# An antibody Fv against RlpA: design review

The surface this Fv covers is mostly loop, with stretches of strand and a little helix, and it mixes aromatic side chains, charged groups and exposed backbone. It belongs to the probable endolytic peptidoglycan transglycosylase RlpA from a Marinimicrobia bacterium.

Target, possibly a single domain: MVYKGISSYYGPKFHGKLTANGEIFDMYGVTAAHKEFPFNTVTRVTNENNGKSLIIRINDRGPYVGDRILDCSFGAAKKLGFVSEGTAPVKIEILEWGDGEYMHHD

Starting Fv: VH: EVQLVESGGGLVQPGGSLRLSCAASGFTISDYSMNWVRQAPGKGLEWVSYIHAKSGITYYADSVKGRFTISRDNAKNSLYLQMNSLRAEDTAVYYCARNPLDLFTMTMDWSGGYWGQGTLVTVSS VL: DIVMTQSPLSLPVTPGEPASISCRSSQSLLNLSGDNLLDWYLQKPGQSPQLLIYLASNRASGVPDRFSGSGSGTDFTLKISRVEAEDVGVYYCMQHLRGYTFGQGTRLEIK

All structures here are predicted, and every effect on binding comes from calculation rather than experiment. Binder residues are marked HC (heavy chain) or LC (light chain), and unmarked residues are the target's. Numbering is sequential along each chain. Each candidate is made from and compared with the incumbent, the best design so far.

## HC K54T

HC K54T is predicted to be harmless but no help. In CDR-H2, the lysine rests against target W97, and the threonine does too. That contact appears to need neither a long side chain nor a positive charge. The starting design remains the incumbent.

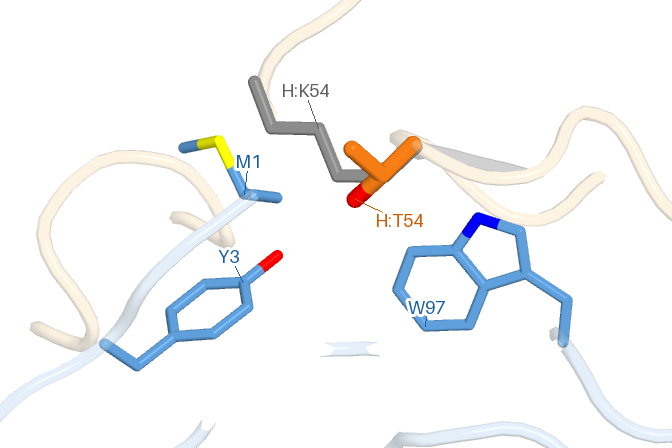
HC K54T, with the old side chain in gray, the new one in orange, and target M1, Y3 and W97 in blue. In every panel, a dashed line is a polar contact in that particular model; the text follows the consensus of the predictions, so the two can differ.

## HC S33A + HC M106R

With HC S33A + HC M106R, computed binding goes down sharply, and both edits are dropped. HC S33 in CDR-H1 hydrogen-bonds to E36, while HC M106 in CDR-H3 lies against Y3, H34 and F37. The candidate cannot be placed reliably on the target, so its contacts are unknown. Losing the hydroxyl or pushing a charge among aromatic rings could each be responsible.

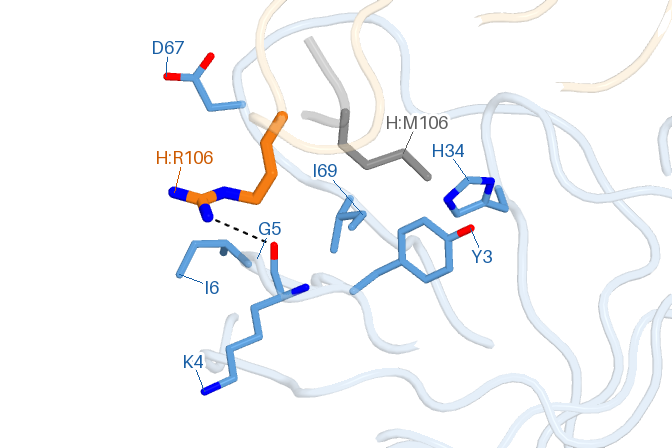
HC M106R beside target Y3, H34, D67 and I69.

## LC R98Y

LC R98Y leaves computed binding about level and is not kept. The CDR-L3 arginine hydrogen-bonds to the backbone of A20, whereas tyrosine packs against that residue. The bond from HC Y50 to E36 also disappears. The new packing may offset the lost polar contacts.

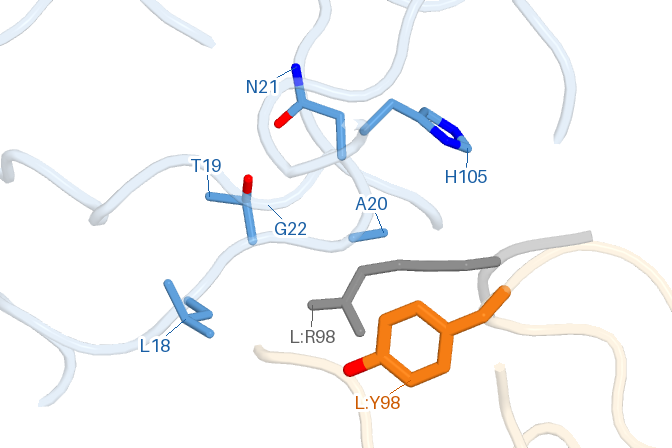
LC R98Y near target T19, A20 and N21.

## HC M106Q

HC M106Q is predicted to boost binding, and this candidate becomes the incumbent. Where methionine packs against Y3, H34 and F37, glutamine touches Y3 and I69 and hydrogen-bonds to H34. The gain comes even though HC Y50 and HC L103 lose their contacts with E36. This patch seems to suit a neutral side chain that has roughly methionine's reach and ends in a polar group.

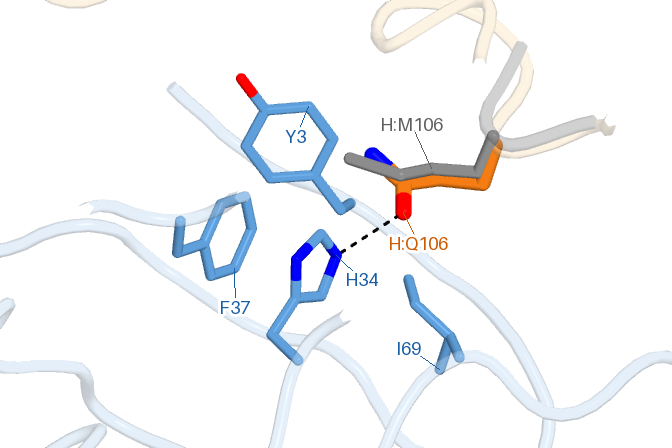
HC M106Q among target Y3, H34, F37 and I69.

## LC L32D + LC D35Y

The modelled interface deteriorates severely with LC L32D + LC D35Y, so the incumbent stands. In its CDR-L1, LC L32 nestles among Y10, F14, T19 and F25, and LC D35 lies against Y64 while bonding to the backbone of Y64 and V65. No dependable structure emerges for the edited complex. Aspartate is plausibly a poor guest in an aromatic pocket, and tyrosine may be unable to reproduce the backbone bonds, but the two effects cannot be separated.

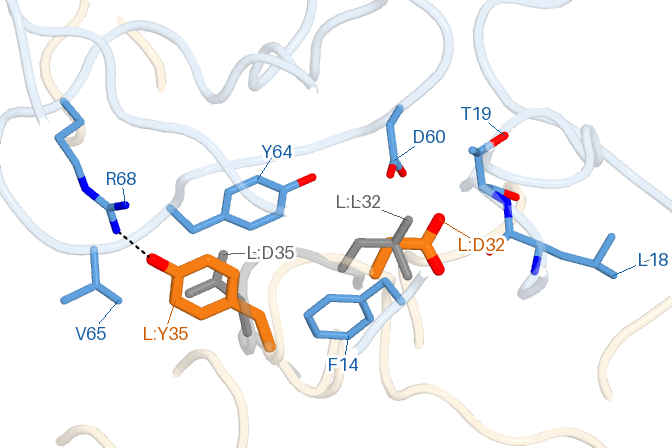
LC L32D + LC D35Y with target F14, T19, Y64 and V65.

## HC N99W + LC D35Y

HC N99W + LC D35Y is expected to reduce affinity greatly and is discarded. HC N99 in CDR-H3 hydrogen-bonds to E36, so both edits replace a small hydrogen-bonding group with a bulky ring. Crowding is a reasonable guess, though the binding geometry is too uncertain to show it. LC D35Y is shared with the previous candidate, which makes it suspect without isolating its effect.

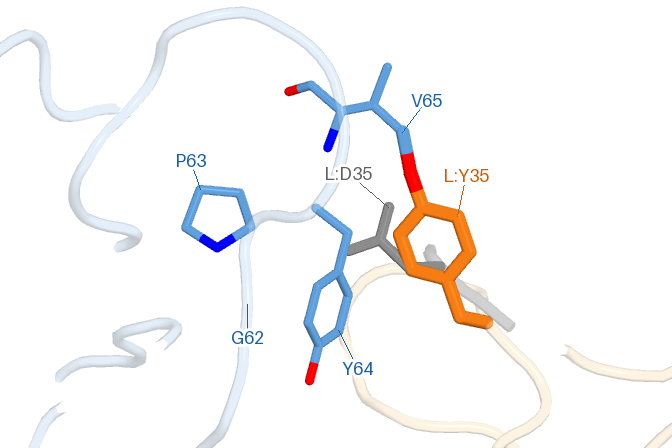
LC D35Y beside target G62, P63, Y64 and V65.

## HC H52Y + LC L97R

Predicted binding holds about steady under HC H52Y + LC L97R, and neither edit is carried forward. HC H52 in CDR-H2 bonds to the E36 backbone and touches P38 and W97; tyrosine instead lies against E36 and P38 and bonds to R61. In CDR-L3, LC L97R exchanges packing against A20 for a bond to the L18 backbone.

Elsewhere, HC L103 gains Y3 and LC L32 gains K17, while HC Y59 loses G100 and HC M108 loses Y64. The contacts seem to be redistributed for no net benefit, although one edit could be masking the other.

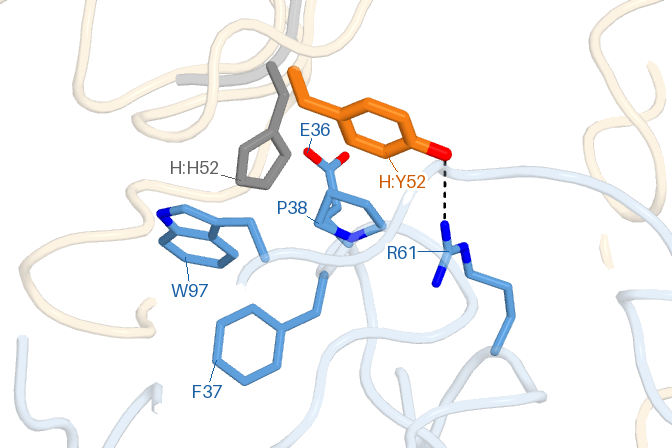
HC H52Y with target E36, P38, R61 and W97.

## LC L37F + LC L55F

LC L37F + LC L55F is predicted to be very harmful, and the leucines stay. Both touch Y64, from CDR-L1 and CDR-L2 respectively. Phenylalanines might look like good partners for a tyrosine, yet this candidate has no trustworthy bound arrangement. The space around Y64 may be too tight for one or both rings.

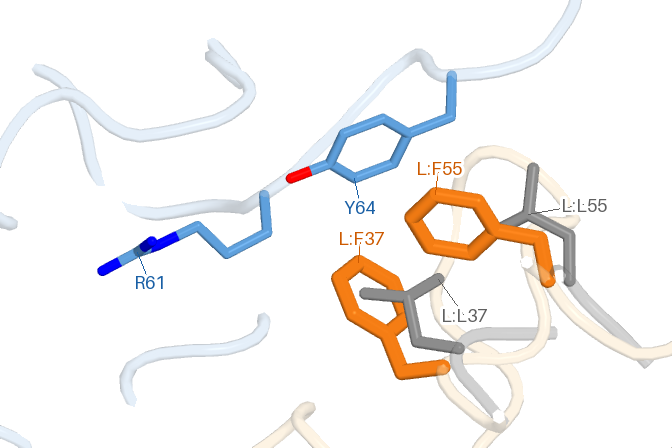
LC L37F + LC L55F near target R61 and Y64.

## HC H52F + HC L101Y

Computed binding goes up with HC H52F + HC L101Y, and both edits enter the incumbent. HC F52 gives up histidine's bond to the E36 backbone but spreads across E36, F37, P38 and W97. In CDR-H3, HC Y101 keeps leucine's contacts with K35 and E36 and adds H34. HC L103 regains E36, and HC Q106 moves its hydrogen bond from H34 to the K4 backbone. Broader packing along the stretch from H34 to P38 is a likely reason, but the credit belongs to the pair.

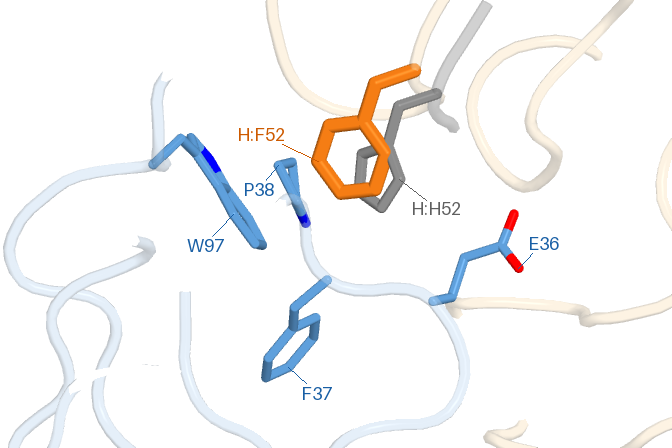
HC H52F against target E36, F37, P38 and W97.

## HC M108Y

HC M108Y is predicted to diminish binding and is set aside. At this CDR-H3 position, methionine and tyrosine both touch K35 and Y64, so the contacts do not explain the loss. A flexible chain may simply fit there better than a rigid ring.

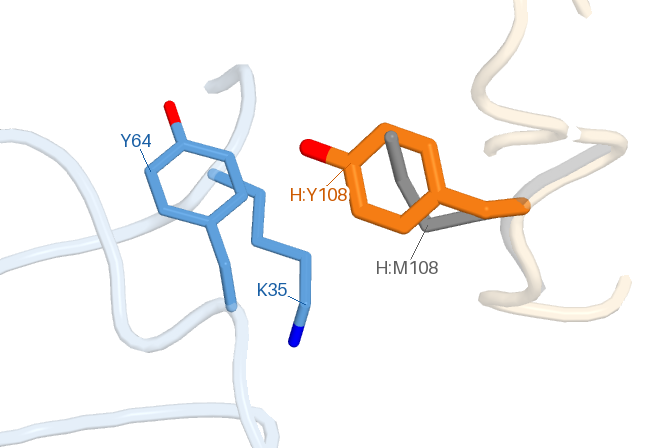
HC M108Y with target K35 and Y64.

## HC F52I

With HC F52I, the modelled interface deteriorates, so phenylalanine stays. Isoleucine keeps P38 but loses E36, F37 and W97, and HC N99 and HC L103 also let go of E36. New contacts from HC S55 to P38 and from the LC G99 backbone to Y102 apparently fail to compensate. Hydrophobicity alone seems insufficient here, since a short, branched side chain covers less of the loop than a flat ring.

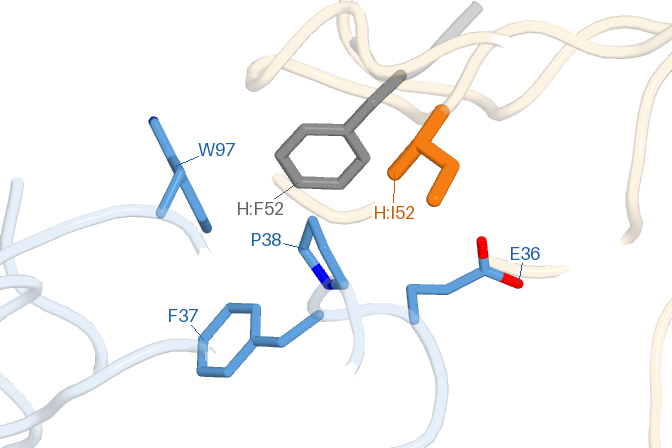
HC F52I beside target E36, F37, P38 and W97.

## HC F52W

HC F52W is expected to leave affinity much the same, and the incumbent is unchanged. Tryptophan holds E36 and P38 and trades F37 and W97 for G100. HC Y59 picks up Y102 and LC D1 bonds to H104, while HC N99 loses its bond to E36. Read alongside histidine, tyrosine and isoleucine, this suggests that the position prefers an aromatic ring but gains nothing from a larger one.

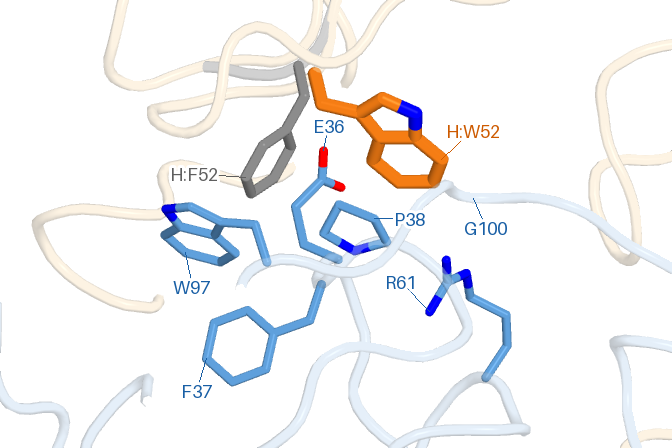
HC F52W with target E36, P38, W97 and G100.

## HC Y59I

HC Y59I is expected to enhance affinity substantially and is carried forward. Both side chains touch G100 from CDR-H2, so the local contact does not account for the gain. Farther away, framework residue LC D1 bonds to H104 and LC R98 adds a bond to the T19 backbone. Meanwhile HC F52 loses W97, HC Y101 loses H34, and HC N99 loses its bond to E36. The smaller side chain may let the target's C-terminal loop settle more comfortably against the Fv, though that reading is tentative.

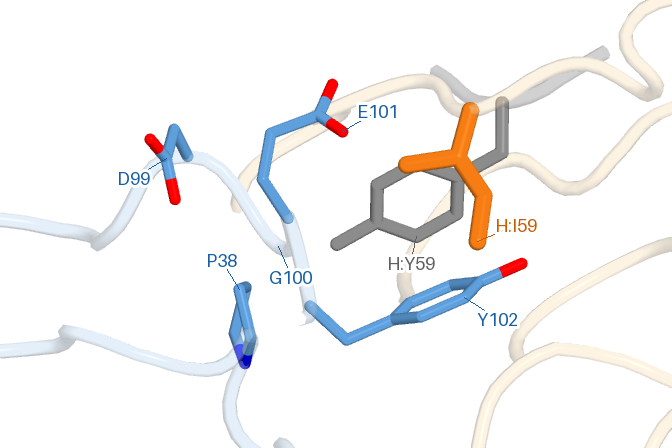
HC Y59I near target P38, D99, G100 and Y102.

## LC R98L

Computed binding goes down with LC R98L, and arginine is retained. Leucine still touches A20 and Y102 and adds N21, but its side chain cannot bond to the T19 and A20 backbone. The LC L32 backbone also loses its bond to D60 and LC L37 loses R61, although HC N99 regains E36.

Tyrosine is tolerated at this position in the starting design, where arginine lacks the T19 bond. Arginine may matter more in this incumbent, or a large side chain with a polar tip may be the better substitute.

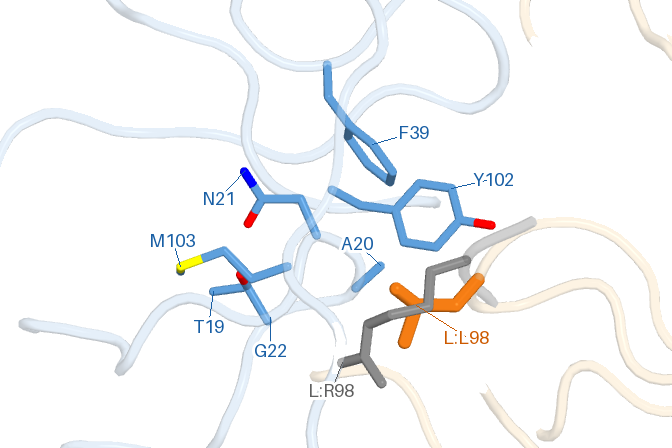
LC R98L with target T19, A20, N21 and Y102.

## HC S33H

HC S33H makes little difference to predicted binding and is not adopted. Histidine preserves serine's hydrogen bond to E36 and also packs against it, while HC A53 gains both packing and a backbone bond to the same glutamate. The cost of burying more polar groups may cancel the value of the added contacts.

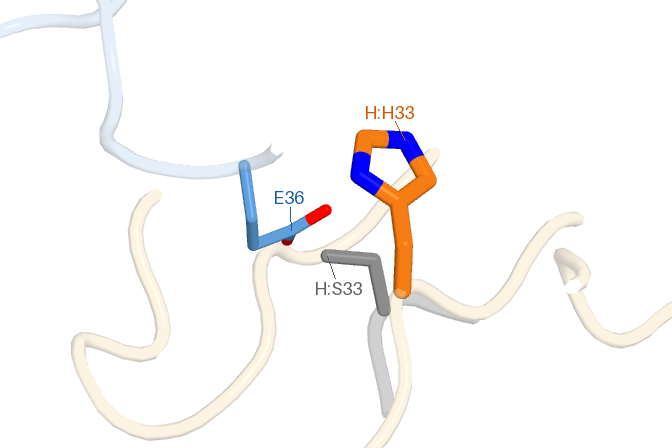
HC S33H beside target E36.

## HC I57F

HC I57F is predicted to be harmful, so isoleucine remains. This CDR-H2 residue touches both P38 and D99, whereas phenylalanine reaches only D99. HC F52 also loses F37, and LC D1 loses its bond to H104. The ring probably fits poorly between the two target loops and disturbs other contacts.

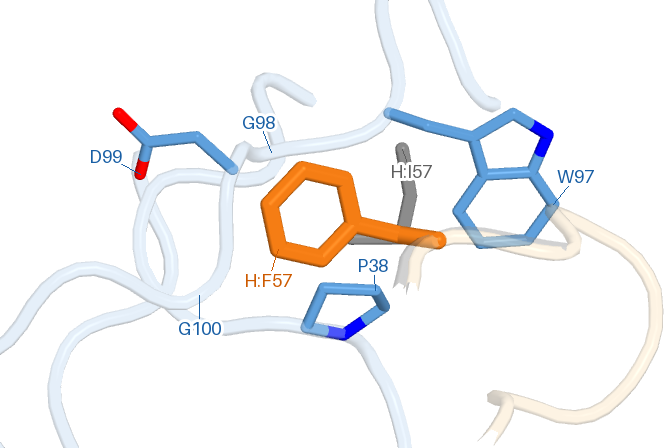
HC I57F near target P38, W97, D99 and G100.

## HC H52F + HC Y59I + HC L101Y + HC M106Q

The best design overall carries these four heavy-chain edits and the original light chain. Its computed binding is far better than that of the starting Fv, and its interface is modelled with confidence.

Final Fv: VH: EVQLVESGGGLVQPGGSLRLSCAASGFTISDYSMNWVRQAPGKGLEWVSYIFAKSGITIYADSVKGRFTISRDNAKNSLYLQMNSLRAEDTAVYYCARNPYDLFTQTMDWSGGYWGQGTLVTVSS VL: DIVMTQSPLSLPVTPGEPASISCRSSQSLLNLSGDNLLDWYLQKPGQSPQLLIYLASNRASGVPDRFSGSGSGTDFTLKISRVEAEDVGVYYCMQHLRGYTFGQGTRLEIK

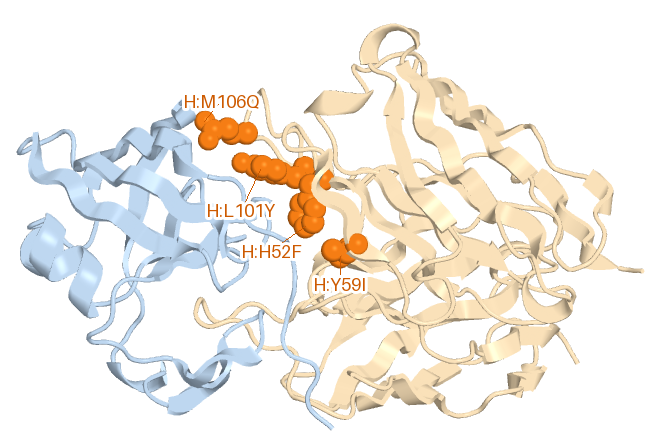
The whole final complex, with the target in pale blue, the binder in pale orange and the side chains that differ from the start as orange spheres.

## What the predictions favor

On the heavy chain, the predictions favor broad packing over the target loop from K35 to P38. That means an aromatic ring at HC 52, with HC Y101 supported only as a partner of HC F52. Target E36 takes hydrogen bonds from HC Y50 and from HC 33, where serine or histidine serves. Neutral, polar glutamine suits HC 106 beside Y3 and K4. Isoleucine fares better than the rings tried at HC 57 and HC 59, near D99 and G100, and methionine fares better than tyrosine at HC 108.

On the light chain, the modelled interface rests on LC L32 in the pocket lined by Y10, F14 and F25, and on LC L37 and LC L55 against Y64. Polar side chains complete it: LC N31, LC D35 and LC R98 bond to target backbone, and LC S33 bonds to D71.

The predictions argue against isoleucine at HC 52, leucine at LC 98 and added aromatic bulk around Y64. Charge at LC 32 or HC 106 also looks risky, although that warning, like the one against light-chain rings near Y64, rests only on paired edits.